The target is an archaeal double-stranded DNA-binding protein.

Target sequence: MSEDKPNDEEHELEKIRMKKMQALMEAKKRQEQAQNQVSSIYQKIEYVLRAVLSPDAYSHLNRLKENEQKVYNYIINELITPDVIQSIDYLVSVISQRGGVPRRIPRDVIIFLERQAKGIKGKIQVKRGDGDMMDLGSYLTKD

Starting minibinder: NPNKPVSLAESFEIGDRIVAELRDADLSLSQLMAEFRRRFEAAHRARGVNLTPEGWKEISPVFADAALQLLQAFGDRKMQ

Backbone model:
């Protein structure tokens, strides 16, 4: 005869169900925390970009963000490297304490980077190594 | 902190020297930052210091200052 213990199986199934529910709630909590951290990073990057770019350079970059997202991603990855992200809080603090930067980057530099991005797309596919830089670009855009 | 791997003043001196070396290089900004990091770590190793995550935290102002200087040098170079 089987030693079936319906109460024991029901308790074991209930424990599995509770662990699964707890894992789902923890995953949802981590997703919400990650989304909040991403928003905070975007705000700091935005602050830096507004501070280091001239107003027309910033406006041009924003038009690219809306209309040519892959070009925008290329330019952002050039201006805001992973090393800059690691120090973003201190960069914001330094810019804020100094009241800005000595010279803002003009629109022509953004246009130069735009042309560089379009040339890279049109002539040579260059492997960027691993996906970390692509991850940063996806982080900053809604591809 | 008695466990600091390098003084902040020493790190600023190292950073300023590397920025001066890289300011006129015909490199992309991402290449400038990668080269800065490489030279910065090497200069610390030459002083017997391997930068730990805690060490990087203490010298973050140096890196932020260097990043700002290299960004502006990049912009200046492209305007010429």

All structures and binding outcomes here come from prediction, and none has been measured.

## Design 1: A64L and D65E

A64L with D65E is likely a large setback from the starting binder, the first reference. In the binder's helix 3, Ala64 lies against target Tyr90 and Leu91, and Asp65 forms a salt bridge with target Arg98. The variant cannot be placed reliably on the target. Glutamate keeps the charge, so crowding by leucine is the more plausible cause, though the two are not separated.

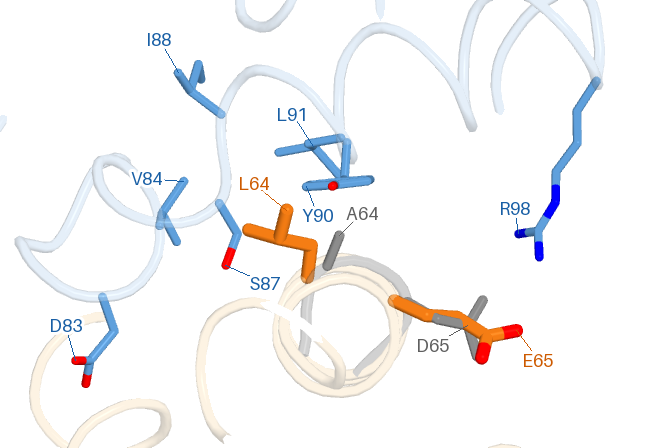
A64L and D65E on the reference pose, with old side chains gray, new ones orange and target residues, including Tyr90, Leu91 and Arg98, blue. Dashes in these pictures mark polar contacts in a single prediction; the text follows the consensus of the predictions, so the two can differ.

## Design 2: L71T

On this prediction, L71T would make binding much weaker. Leu71, in binder helix 3, rests on target Val52 and Ile105, and with threonine no dependable complex emerges. A shorter, polar side chain probably covers this hydrophobic patch poorly.

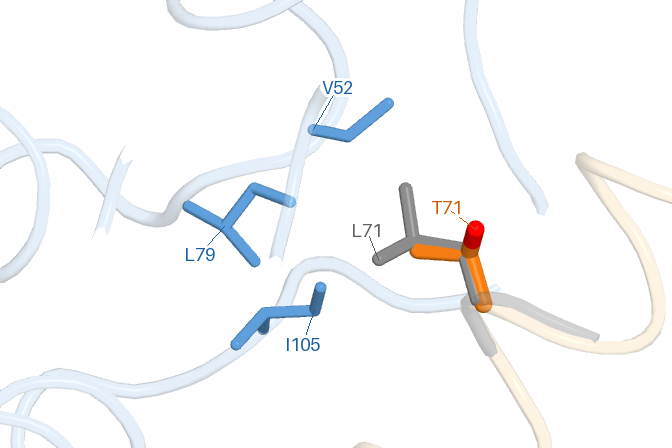
L71T on the reference pose, with target Val52, Leu79 and Ile105.

## Design 3: G75S

Once G75S is made, the binder is predicted to grip the target far more tightly than the reference does. Gly75 in binder helix 3 only grazes target Val109, whereas serine settles against target Ile105. Binder Ser60 also gains a hydrogen bond to target Ser87, while binder Leu71 leaves target Val52. A small side chain may fill a gap and steady the helix better than glycine. This design becomes the reference.

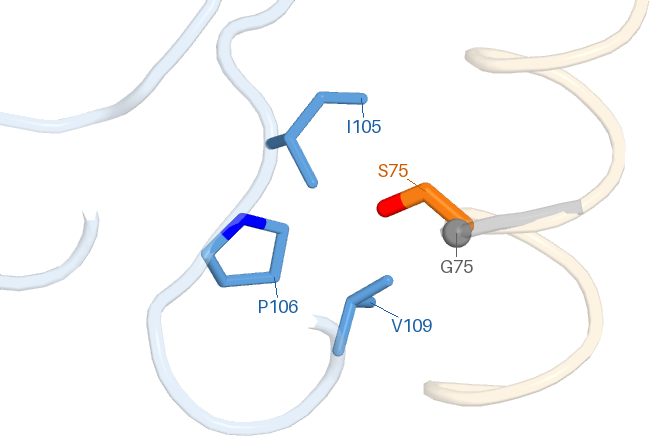
G75S with the old binder laid onto the new pose, near target Ile105, Pro106 and Val109.

## Design 4: Q72W

Q72W is likely a wash. Gln72 in binder helix 3 hydrogen-bonds to the backbone of target Arg103; tryptophan keeps that bond and spreads over target Pro102, Arg103 and Ile105. The backbone of binder Leu29 gains a hydrogen bond to target Glu78, but binder Ser75 loses target Ile105, and binder Ser60 now touches target Ser87 without bonding. Gains and losses may cancel, and Gln72 stays.

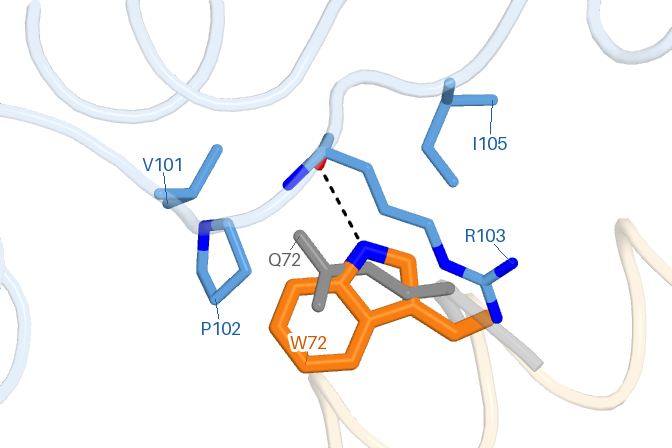
Q72W beside target Pro102, Arg103 and Ile105.

## Design 5: K78H

On this prediction, K78H would leave binding about the same. Either side chain leans from binder helix 3 onto target Phe112, suggesting that this contact does not need lysine's charge. Binder Met79 loses touch with target Val109 at little apparent cost. The substitution is not kept.

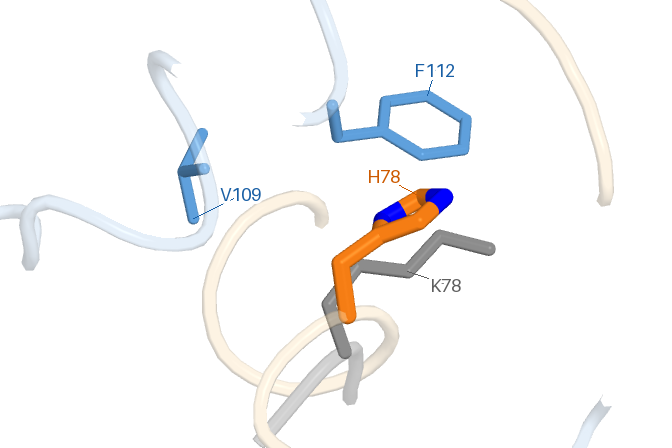
K78H beside target Val109 and Phe112.

## Design 6: S28I

Once S28I is made, the binder is expected to hold the target far more loosely than the reference does. Ser28, in the binder loop before helix 2, has no consistent target contact, and the variant has no trustworthy placement, so contacts do not explain the loss. Serine may cap the start of the helix, which isoleucine cannot do.

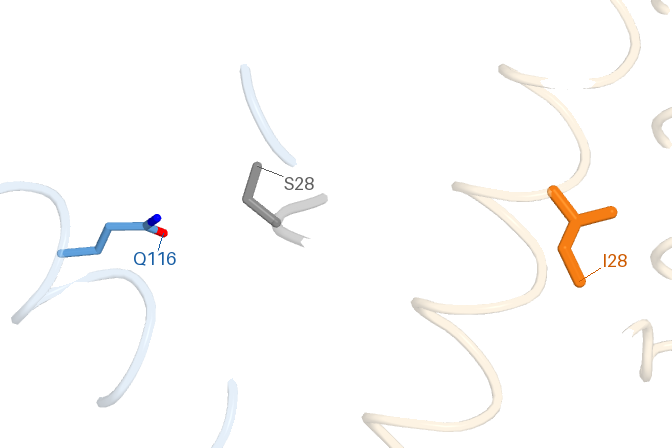
S28I on the reference pose, with target Gln116.

## Design 7: D65Q, F74A and M79Y

Combining D65Q, F74A and M79Y is likely a major setback. In the reference's helix 3, Asp65 skims target Tyr90, Phe74 meets target Val109 and Phe112, and Met79 lies across target Pro106, Asp108 and Val109. The variant yields no convincing complex. Alanine removes a large hydrophobic surface and tyrosine is less pliable than methionine, but no single substitution can be blamed.

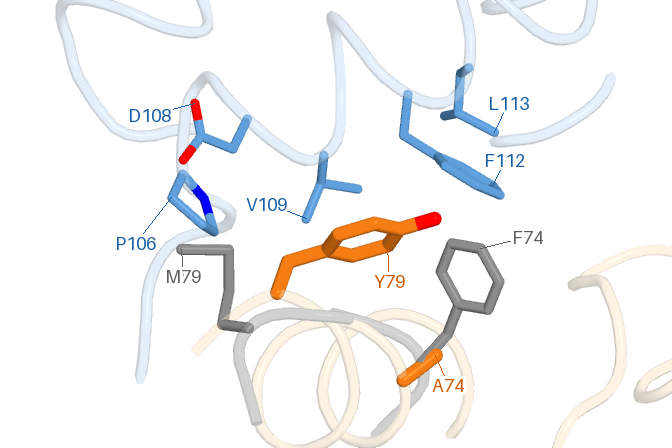
M79Y and F74A on the reference pose, with target Pro106, Asp108, Val109 and Phe112.

## Design 8: A9M, Q72L and S75W

On this prediction, A9M, Q72L and S75W together would weaken binding greatly, leaving the binder's position uncertain. Ala9 in binder helix 1 makes no lasting target contact. Leucine cannot reproduce the hydrogen bond from binder Gln72 to the target Arg103 backbone, and tryptophan may not fit where binder Ser75 meets target Ile105. Either could contribute.

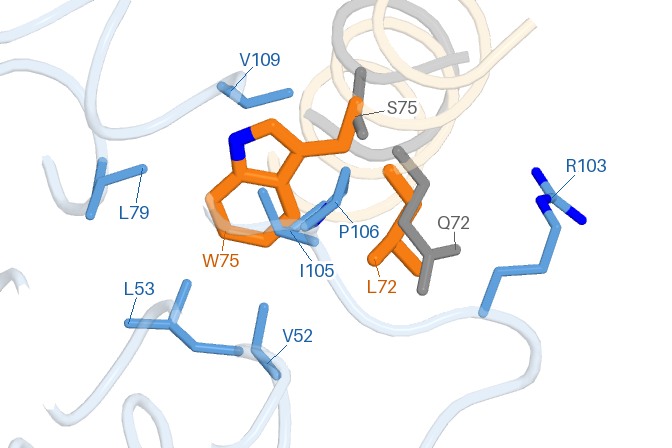
S75W and Q72L on the reference pose, with target Arg103, Ile105 and Val109.

## Design 9: E13S, D65Y and D76K

With E13S, D65Y and D76K made, the modelled grip is far looser than the reference's, and no clear binding arrangement remains. Binder Glu13, in helix 1, has no regular target partner, and binder Asp65 only brushes target Tyr90. Asp76 in binder helix 3 forms a salt bridge with target Arg103, which lysine would probably repel. Tyrosine's bulk may add to the damage.

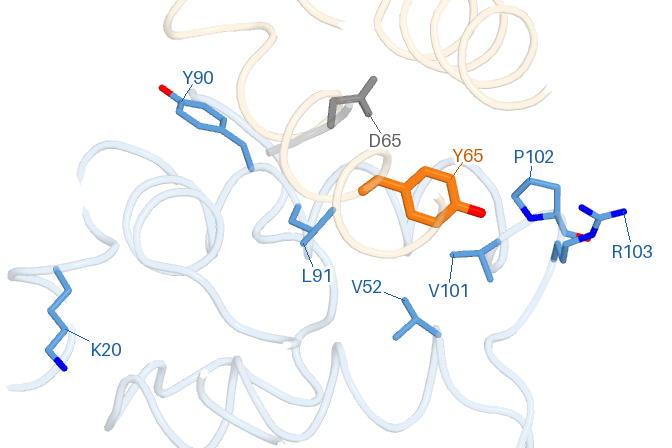
D65Y with target residues including Tyr90, Leu91 and Val101.

## Design 10: A9S, P61V and L68H

The set of A9S, P61V and L68H is likely a large step back. Binder Ala9 has no stable target contact, but in helix 3, Pro61 sits against target Tyr90 and Leu68 against target Leu91. The variant finds no reliable fit. Polar histidine may suit that hydrophobic surface badly, and valine may alter the packing at the tyrosine.

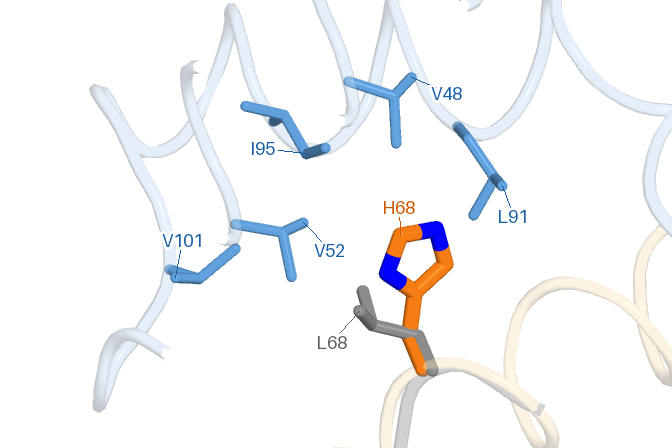
L68H on the reference pose, with target Leu91, Ile95 and Val101.

## Design 11: F63K

On this prediction, F63K would make binding stronger. Phe63 in binder helix 3 presents a nonpolar ring to the acidic target Asp83. Lysine keeps the contact and adds a salt bridge, the probable source of the gain. Binder Ser60 also comes against target Gln86. This design becomes the reference.

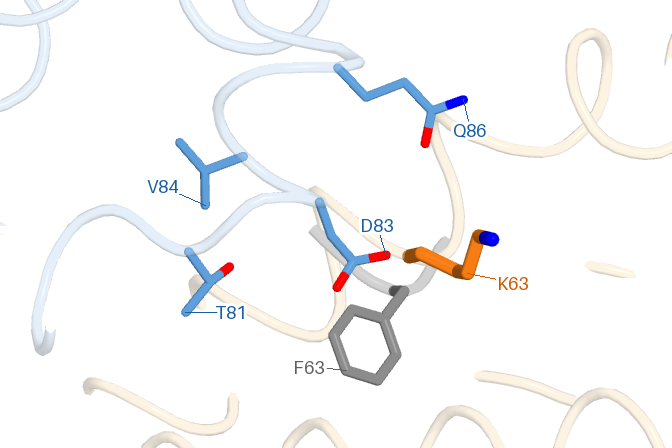
F63K beside target Asp83, Val84 and Gln86.

## Design 12: A64L and M79K

Once A64L and M79K are made, the binder is predicted to grip much more loosely than the reference, with no well-defined complex. Binder Ala64 had nestled against target Leu91, and binder Met79 against target Pro106, Asp108 and Val109. A second loss involving A64L suggests limited room there, although a charge beside the target's proline and valine could also be costly.

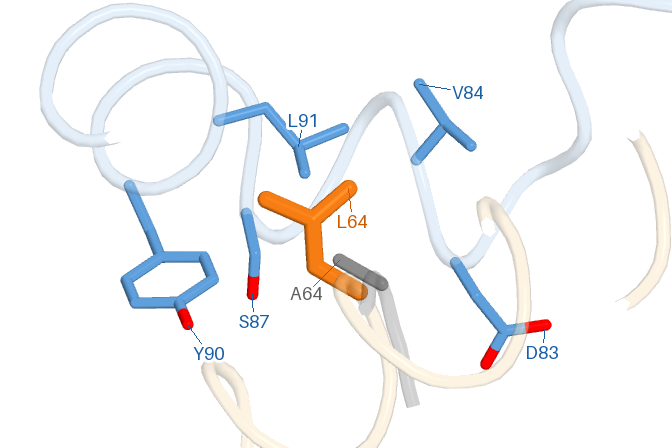
A64L on the reference pose, with target Ser87, Tyr90 and Leu91.

## Design 13: D65N and K78R

D65N with K78R is likely a severe setback. Binder Asp65 lightly touches target Tyr90 and Leu91, while asparagine just reaches target Arg98. Arginine at binder position 78 keeps target Phe112 and adds Val109. Binder Ala64 gains target Tyr90, but binder Phe12, Ser60 and Leu71 lose target Tyr90, Gln86 and Leu79, respectively. Removing a negative charge near Arg98 may matter, though the contacts hardly explain so large a drop.

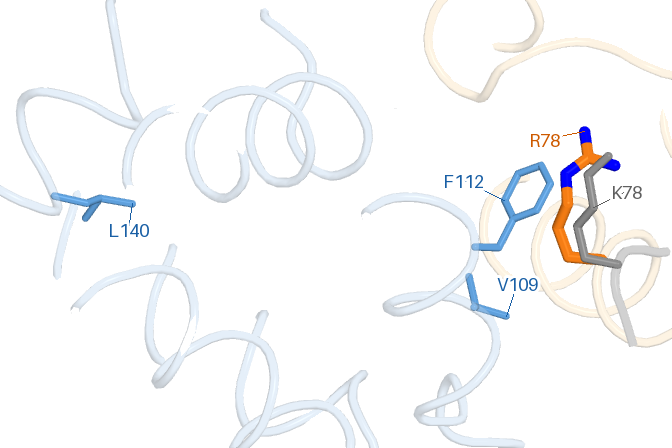
K78R beside target Val109, Phe112 and Leu140.

## Design 14: L29F and K78V

On this prediction, L29F with K78V would strengthen binding. Leu29 in binder helix 2 touches target Glu78; phenylalanine covers target Leu79, Thr81 and Val84 while its backbone hydrogen-bonds to Glu78. Valine keeps lysine's contact with target Phe112 and adds Val109. Binder Ser28 and Ser30 gain hydrogen bonds to target Glu78, and binder Ser60 trades target Gln86 for Tyr90, while binder Phe12 and Leu71 lose target Tyr90 and Leu79, respectively. Better hydrophobic packing at either site could explain the gain, and both substitutions enter the reference.

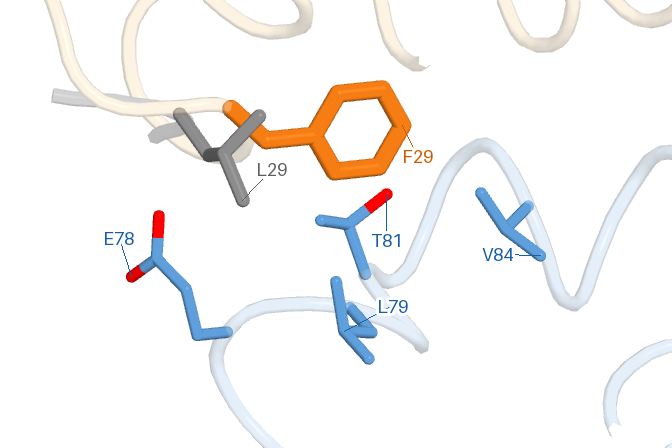
L29F beside target Glu78, Leu79, Thr81 and Val84.

## Design 15: S7N, F40L and D65E

Once S7N, F40L and D65E are made, the binder is expected to grip more tightly than the reference does. Binder positions 7, in a loop, and 40, in helix 2, have no persistent target contact before or after. Glu65 keeps aspartate's salt bridge to target Arg98, and binder Ser60 shifts from hydrogen bonding toward packing at target Ser87. The longer acid may reach more comfortably, but the contacts do not settle the cause. All three are carried forward, and the result points to A64L as the likelier problem in design 1.

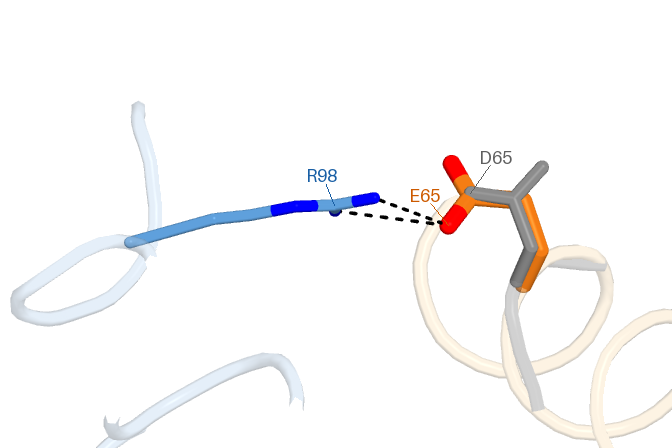
D65E beside target Arg98.

## Design 16: R17E, W56Y and S75A

The combination of R17E, W56Y and S75A is likely neutral. Binder position 17, in helix 1, has no steady partner on the target either way, and position 56, in helix 3, merely grazes target Gln86 with either ring. Alanine meets target Ile105 as binder Ser75 does, suggesting that small size matters more there than the hydroxyl. The reference is unchanged.

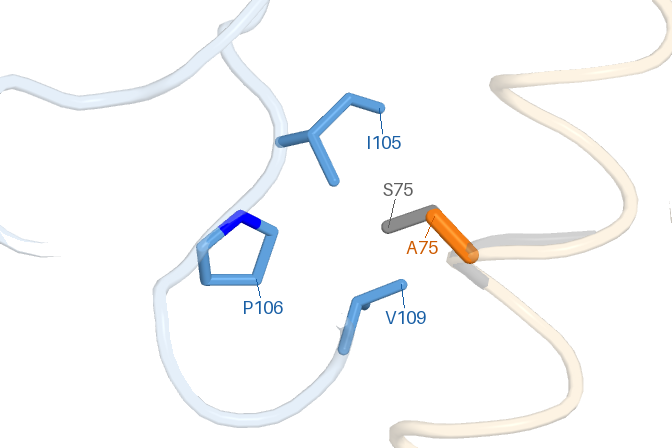
S75A beside target Ile105, Pro106 and Val109.

## What the predictions favor

The best overall is design 15, predicted to bind far better than the start. It carries S7N, L29F, F40L, F63K, D65E, G75S and K78V.

Final sequence: NPNKPVNLAESFEIGDRIVAELRDADLSFSQLMAEFRRRLEAAHRARGVNLTPEGWKEISPVKAEAALQLLQAFSDRVMQ

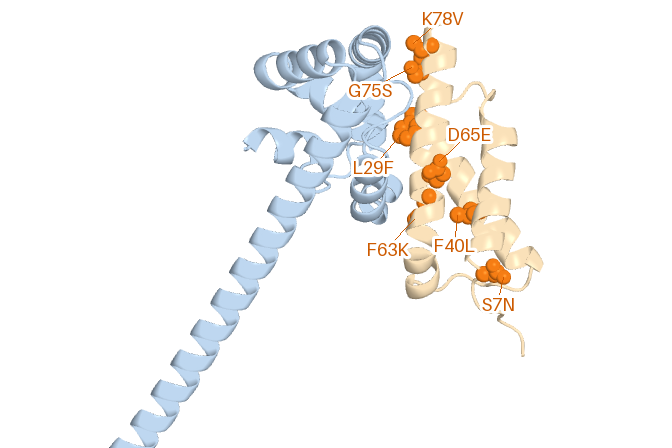
The final complex, with the target pale blue, the binder pale orange and side chains that differ from the start as orange spheres.

The predictions favor a hydrophobic face on binder helix 3: Pro61, Ala64 and Leu68 over target Tyr90 and Leu91, Leu71 on target Val52 and Ile105, and Phe74, Val78 and Met79 around target Val109. Binder helix 2 adds Phe29 and Met33 near target Thr81. Binder position 75 does best with a small side chain, serine or alanine, against target Ile105.

Around that face, the favored residues complement the target's polar groups. Binder Arg37 and Lys63 pair with target Asp83, acids at binder positions 65 and 76 pair with target Arg98 and Arg103, and binder Ser28 and Ser30 hydrogen-bond to target Glu78.

The clearest things to avoid in the binder are threonine at 71, isoleucine at 28 and glycine at 75. Bulk at 64 or 75, histidine at 68, loss of the ring at 74, replacement of Met79 and removal of either acid also look unfavorable, though each appears only alongside other substitutions. Extra contact alone, as with tryptophan at 72, need not improve predicted binding.